# Minibinder substitutions against GTP cyclohydrolase 1

The target was GTP cyclohydrolase 1 from Lactobacillales, possibly a single domain of it.

Target sequence: MIDEKNQAKIEHAVREILSAVGEDPDRPGLVETPARVARMYAEVFATKTAAPFDNYKLFKVEHPTEMVLLKDIPFYSMCEHHLLPFFGTVQVAYVPQHEQVIGLSKIPRLIDYCSQQPNVQERLTVSIATELQRILDPAGIAVSITARHMCMEMRGVSKPGVHTESSYYSGQFKTDLDLKREFLQRIAK

Starting binder: SRKFSSMDDFMVHVMEFYYNKFYKNGKGDLGKGLSAEQQELMDKAYEEAKATNDAMIFFEIEDKIR

Predicted starting complex, target first:
Amino acid sequence: MIDEKNQAKIEHAVREILSAVGEDPDRPGLVETPARVARMYAEVFATKTAAPFDNYKLFKVEHPTEMVLLKDIPFYSMCEHHLLPFFGTVQVAYVPQHEQVIGLSKIPRLIDYCSQQPNVQERLTVSIATELQRILDPAGIAVSITARHMCMEMRGVSKPGVHTESSYYSGQFKTDLDLKREFLQRIAK
Amino acid sequence: SRKFSSMDDFMVHVMEFYYNKFYKNGKGDLGKGLSAEQQELMDKAYEEAKATNDAMIFFEIEDKIR
């Protein structure tokens, strides 16, 4: 969690950025911007990269289903190259093992945890799977992310509407091609 | 709550920049190719996203149109 002194450092840095680009940080449209950005950064960079996710609950279920799938889970993250957002949806599936399942509301929270740091989409995809593997130890995991990147749409090449897809598979999703095909079919639009 | 977080505010500003650049008044690279009905859907999605502080409404409608 970013403390009060570090939030003040961020406010000062934002004022310096505004001045450097030729703006007046005290004009009415910008006077609140440093504080607004500092609060946003405290939210979107809340996660320490080494801290484990511990806000979950596991349940014992006899005869669990073959695949648990959550799809169209919205997410936002910040691209570490330009500190511009990338955003879209995550699809997460796992095959239960040890007669254990995770509380369904905890998968969106796990995704938020992994997203709330500077990121690259490919690394985010793997991080979600790695954290789910650590806490649940399922027989297999599939993660698919479809996202738009404002660093490509708002600047640089300016190619609006481009979606980037990334996927990660482990366990049974690597070894059972029918299972992987079912996942891909169920997440397809 | 996350519904009114500072990230939500930020994404609405990103969406405003994007809409103004590409769609506003049927102008910009993407607005030129829209029917009047499609432009109206984009304008309504923009206003709804601002009213609810939820930029994803706009981008989801754009994805359906494109």

All structures and effects on binding described here were computed, not measured.

## 1. V14I, G31A, Y46F

In the binder's first helix, V14 lay against target M150 and M154, while G31 and Y46 had no lasting contact. The variant scored about level with the starting design, which remained the incumbent. I14 also reached target P85, and A31 and F46 stayed clear of the interface.

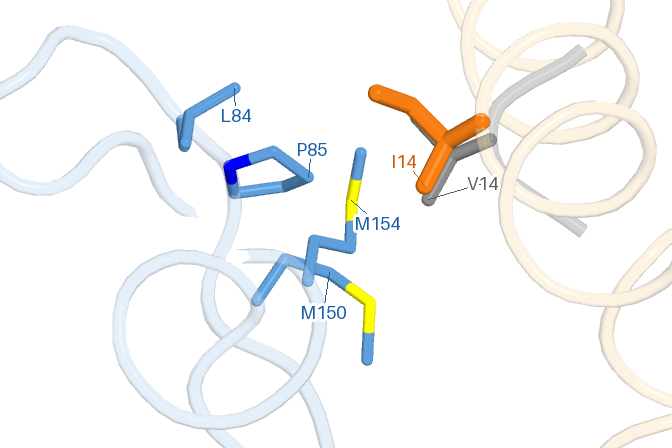
V14I near target P85, M150 and M154, with the old side chain gray, the new one orange and target residues blue. Only one of the repeated predictions is pictured each time, with dashes for its possible hydrogen bonds; the discussion ignores those that don't recur across predictions.

## 2. S5E, F10L, M56D

Binder S5 grazed target E43, F10 rested on target M40, M78 and P85, and M56, in the third helix, met target Y76 and F87. The modelled interface deteriorated, and the binder could not be placed reliably. Putting aspartate against aromatic rings may have been costly, though no substitution was isolated.

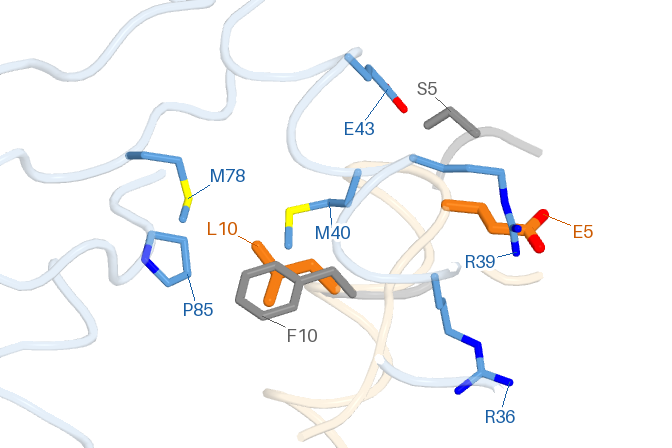
F10L and S5E overlaid on the earlier pose, near target M40, E43, M78 and P85.

## 3. S6N, F17P, L30Y

Binder S6 hydrogen-bonded to target E43 and touched M40, while F17 met target M154 and loop residue L30 met target P160. The set was predicted to diminish binding and left the pose uncertain. Proline, which lacks a backbone NH, may have disrupted the first helix.

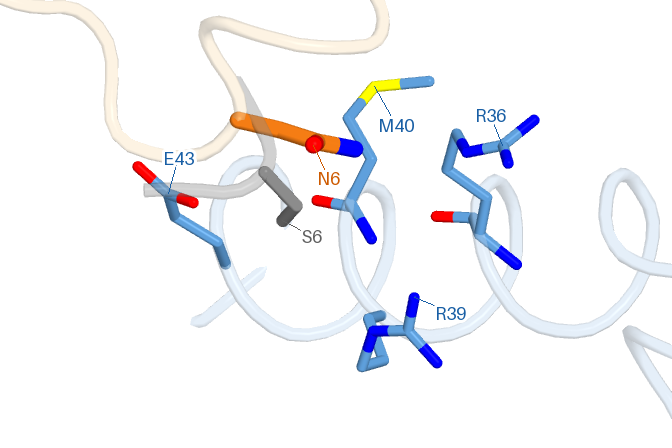
S6N overlaid on the earlier pose, near target M40 and E43.

## 4. S6D, Y18K, F59M

Alongside S6, this trial replaced Y18, which hydrogen-bonded to target R148 and E153, and F59, which lay against target F87 and R148. The modelled interaction got weaker, with no dependable pose. Two rings were lost, and like charges may have met, binder D6 with target E43 and binder K18 with target R148.

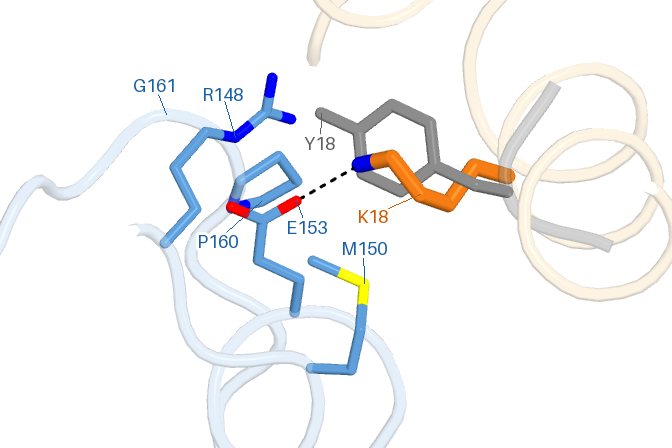
Y18K near target R148, E153 and P160.

## 5. M11L, M56D, D63E

Binder M11 and M56 shared target Y76 and F87, with M11 also touching P85. Binder D63 formed a salt bridge with target R148 and a hydrogen bond with H163. The variant scored below the incumbent and had no settled placement. Charge at position 56 was again a suspect, although either conservative change could also have spoiled the fit.

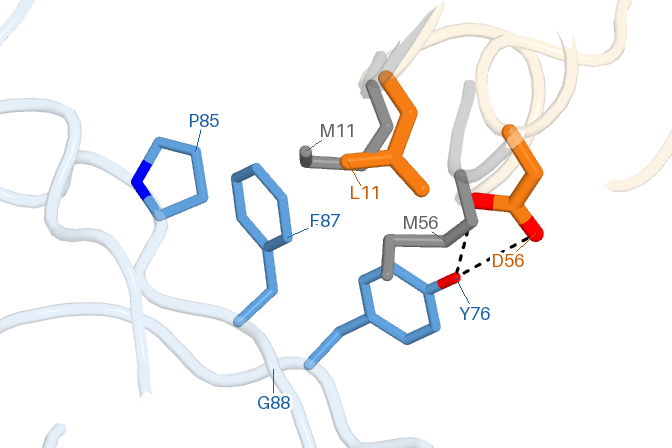
M11L and M56D near target Y76, P85 and F87.

## 6. F59I

Only F59, the third-helix ring against target F87 and R148, was changed. Isoleucine was expected to reduce affinity, and the pose became unreliable. Hydrophobicity alone was apparently insufficient, perhaps because a flat ring suits aromatic and arginine neighbours better than a short, branched chain does.

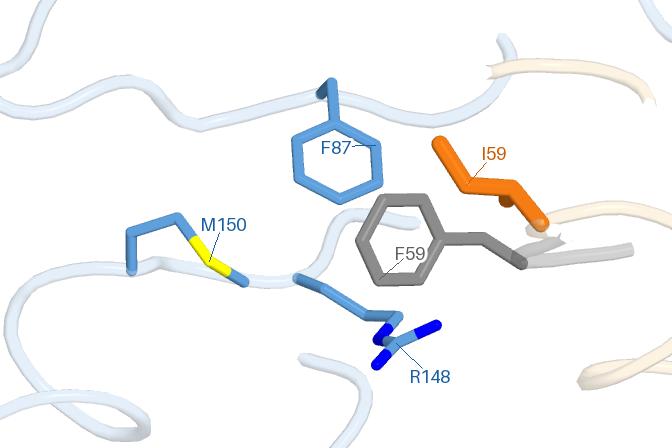
F59I near target F87, R148 and M150.

## 7. F22A, F59I, E62H

Here F59I was combined with changes to F22, which touched target P160, and E62, which formed a salt bridge with target R148. The modelled interface deteriorated, leaving no trustworthy pose. Since F59I did this alone, the other two substitutions could not be judged.

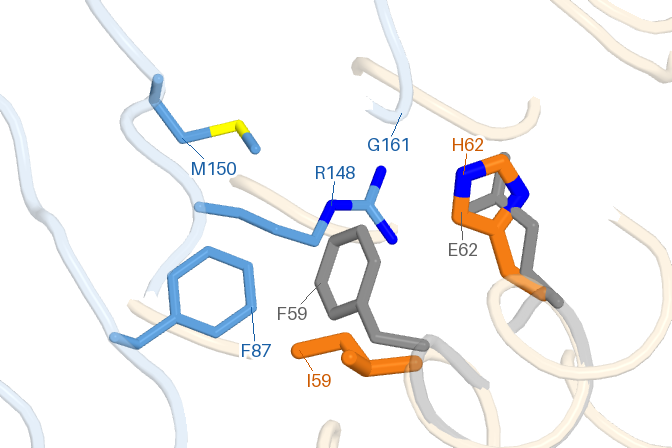
F59I and E62H overlaid on the earlier pose, near target F87 and R148.

## 8. S6V

Valine replaced the binder serine that hydrogen-bonded to target E43 and touched M40. Predicted binding was essentially unchanged, and the incumbent stayed. V6 contacted both residues without hydrogen bonds, suggesting that these were dispensable here. Elsewhere, binder R66 came close to the like-charged target R148.

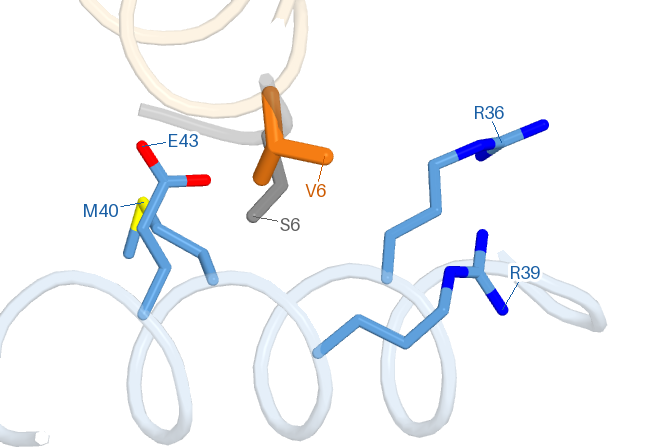
S6V near target M40 and E43.

## 9. R2E, Y18V, F59H

Binder R2 had no persistent partner, whereas Y18 and F59 both engaged target R148. The modelled interaction weakened, and the binder's position was uncertain. Losing the tyrosine's hydrogen bonds or putting a smaller, more polar ring at 59 could have been responsible.

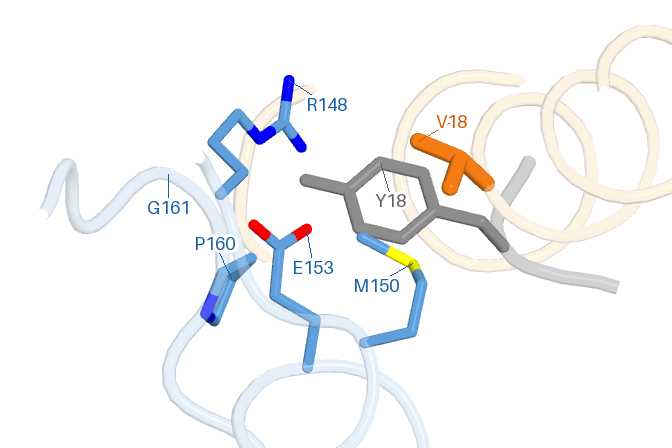
Y18V near target R148, E153 and P160.

## 10. D54N, F59I, R66W

In addition to F59, this trial changed two loop residues, D54, which brushed target Y76, and R66, which brushed target P160 and G161. The variant scored below the incumbent, without a credible pose. The loop changes evidently did not make up for F59I.

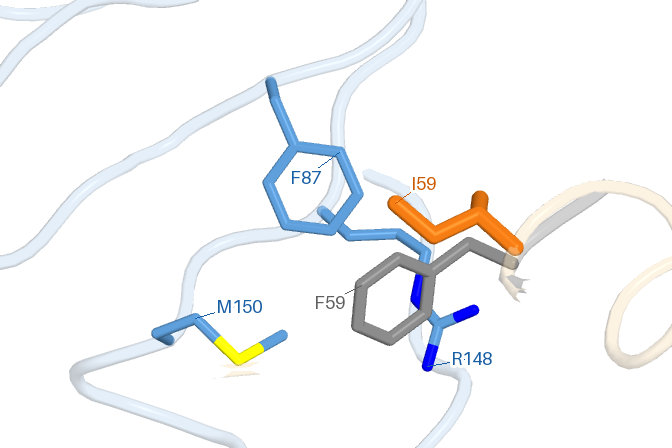
F59I overlaid on the earlier pose, near target F87, R148 and M150.

## 11. M7K, F10V, V14Y

These positions lined one face of the binder's first helix. M7 met target V44 and Y76, F10 met target M40, M78 and P85, and V14 met target M150 and M154. Together the substitutions were predicted to diminish binding, and no clear placement emerged. Added charge, lost bulk and crowding, respectively, were all plausible causes on this nonpolar surface.

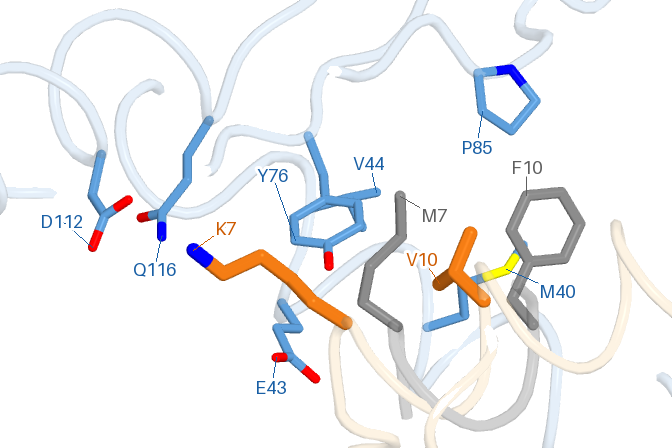
M7K and F10V near target M40, V44, Y76 and P85.

## 12. F22Y

This substitution added a hydroxyl to the first-helix ring resting on target P160. The modelled interface improved, and the variant became the incumbent. Y22 kept the proline contact and hydrogen-bonded to the backbone of target E153 and S158. Those bonds probably explained the gain, which came even though binder V14 lost contact with target M154.

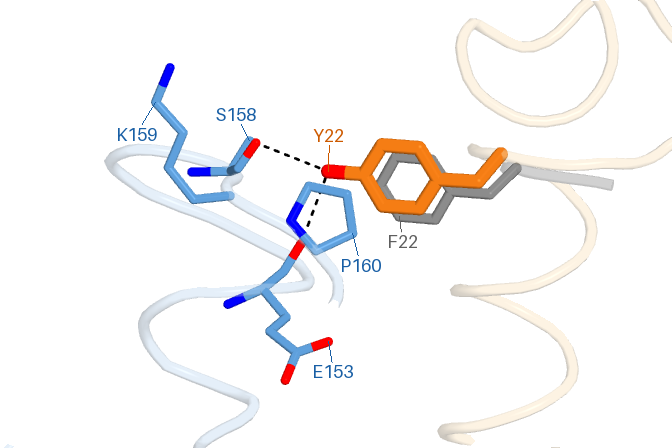
F22Y near target E153, S158 and P160.

## 13. K3F, F17W, D54A

Binder F17 lay on target M154, while K3 and D54 had no stable contacts. Expected affinity hardly moved, so none of the substitutions was kept. W17 remained on target M154, F3 only skimmed target E43, and A54 found no partner. A few contacts elsewhere on the first helix were lost.

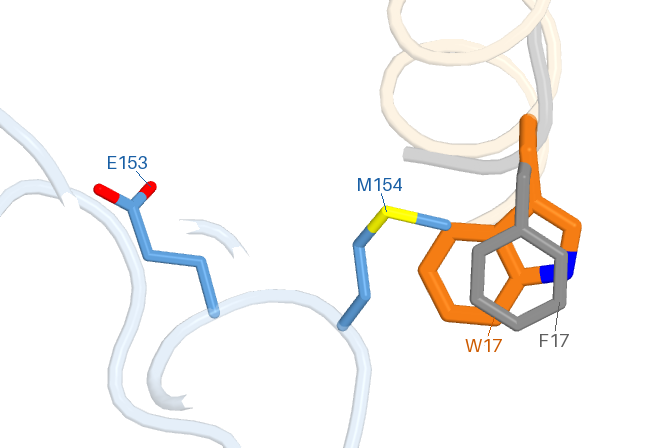
F17W near target E153 and M154.

## 14. R2E, K3F, D8Q

Near the binder's N-terminus, R2 and K3 lacked regular contacts, and D8 just reached target Y76. The modelled interaction got much stronger, and all three substitutions were carried forward.

F3 now nestled against target V44, D112, S115 and Q116. Binder Q8 lay on target Y76, and binder F4 gained target P74 and Y76. E2 touched target E43 despite their like charges, while binder S5 and S6 lost hydrogen bonds to it. Because K3F had brought no gain in trial 13, the accompanying changes may have helped seat the ring.

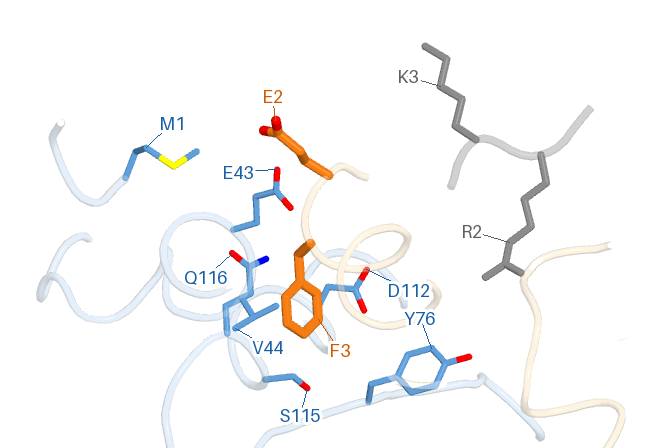
K3F and R2E with the old binder overlaid on the new pose, near target E43, V44, D112, S115 and Q116.

## 15. V14I, F17W, A55P

Binder V14 touched target P85 and M150, F17 touched target M154, and A55, at the start of the third helix, had no consistent partner. The combination was predicted to boost binding and became the incumbent.

I14 extended to target M154, W17 stayed on it, and P55 met target Y76. Binder R66 also hydrogen-bonded to the backbone of target P160. Proline often suits a helix's first turn, and V14I and F17W had appeared in neutral trials. That made A55P a plausible contributor, but it was not isolated.

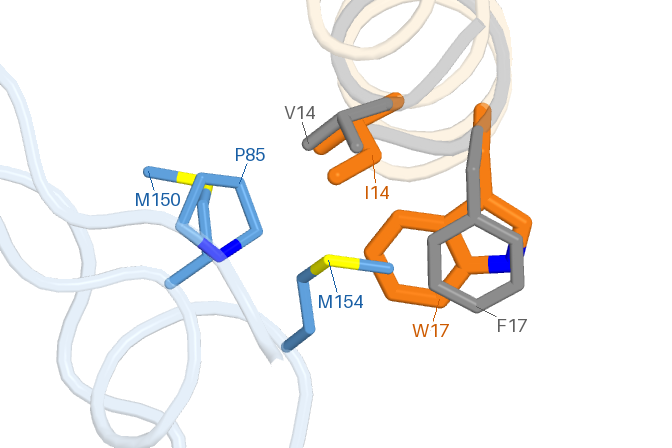
V14I and F17W near target P85, M150 and M154.

## 16. S6L, I14M, D54L

Binder S6 hydrogen-bonded to target E43, I14 spanned target P85, M150 and M154, and D54 lightly touched target Y76. The variant scored far below the incumbent. L6 touched target E43 without a hydrogen bond, M14 kept the same partners, and L54 had none. Binder F10 lost target M40, and binder P55 lost target Y76. These shifts did not clearly explain so large a drop, especially as valine had been tolerated at position 6.

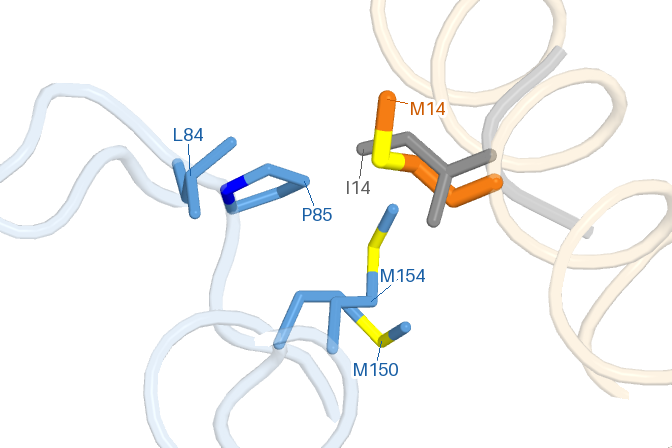
I14M near target P85, M150 and M154.

## 17. F3K, F10L, Y22F

Three binder rings changed. F3 sat against target V44, D112, S115 and Q116, F10 covered target M40, M78 and P85, and Y22 hydrogen-bonded to the backbone of target E153. The modelled interface deteriorated sharply. K3 held no contact, L10 no longer reached target M78, and F22 kept target P160 but lost the hydrogen bond. Each loss could have contributed.

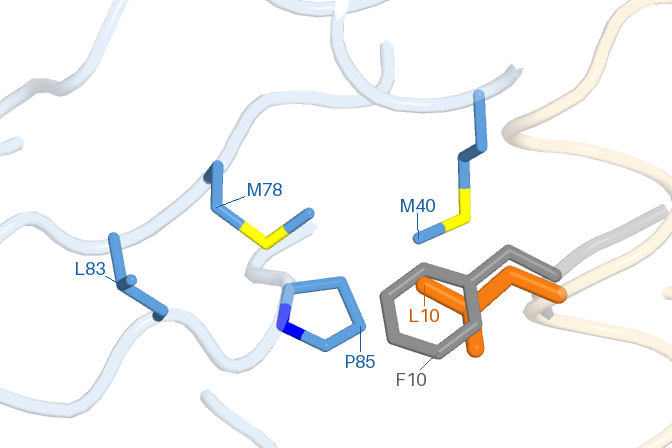
F10L near target M40, M78 and P85.

## 18. F3K

This trial reverted only the binder ring beside target V44, D112, S115 and Q116. Lysine was expected to reduce affinity greatly. K3 found no lasting partner, binder E2 left target E43, and binder F4 left target P74. The phenylalanine therefore seemed to anchor the N-terminal end in this background, and its loss alone could have accounted for trial 17.

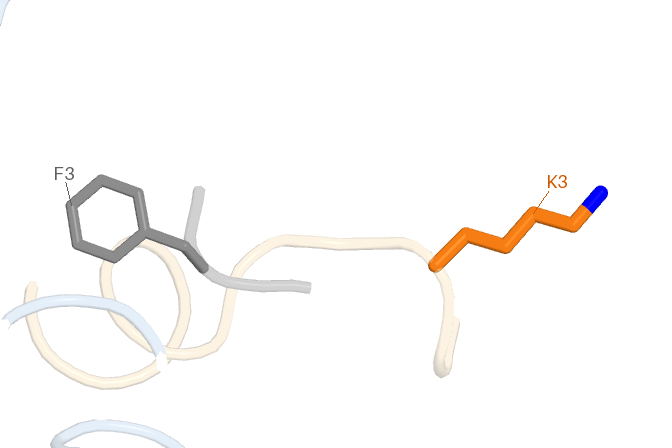
F3K with the old binder overlaid on the new pose, with no target residue close enough to draw.

## 19. What the predictions favored

The best design came from trial 15 and carried R2E, K3F, D8Q, V14I, F17W, F22Y and A55P. It scored far above the start, with a confidently modelled interface.

Final binder: SEFFSSMQDFMVHIMEWYYNKYYKNGKGDLGKGLSAEQQELMDKAYEEAKATNDPMIFFEIEDKIR

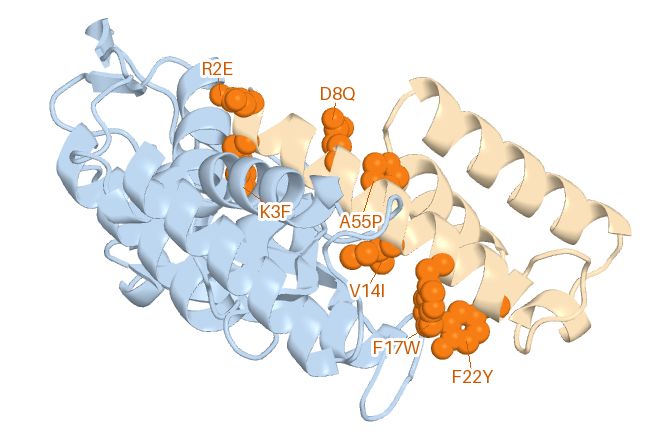
The final complex, with the target pale blue, the binder pale orange and side chains differing from the start as orange spheres.

Single substitutions gave the clearest evidence, favoring three binder rings. These were F3 beside target V44, D112, S115 and Q116, Y22 with its hydroxyl on the backbone of target E153, and F59 against target F87 and R148. F3 paid off only in designs that also carried E2 and Q8.

The remaining preferences rested on contacts and combined substitutions. Nonpolar binder residues M7, F10, M11, I14 and W17 covered the target surface running from M40 and V44 across Y76 and P85 to M154, with F4, P55 and M56 also gathered around target Y76. Target R148 was met by a hydrogen bond from binder Y18 and salt bridges from E62 and D63.

The predictions argued most directly against lysine at binder position 3 and isoleucine at 59. Less certainly, they disfavored charge at 7 or 56, smaller side chains at 10 or 18, proline within the first helix, and the combination of S6L, I14M and D54L.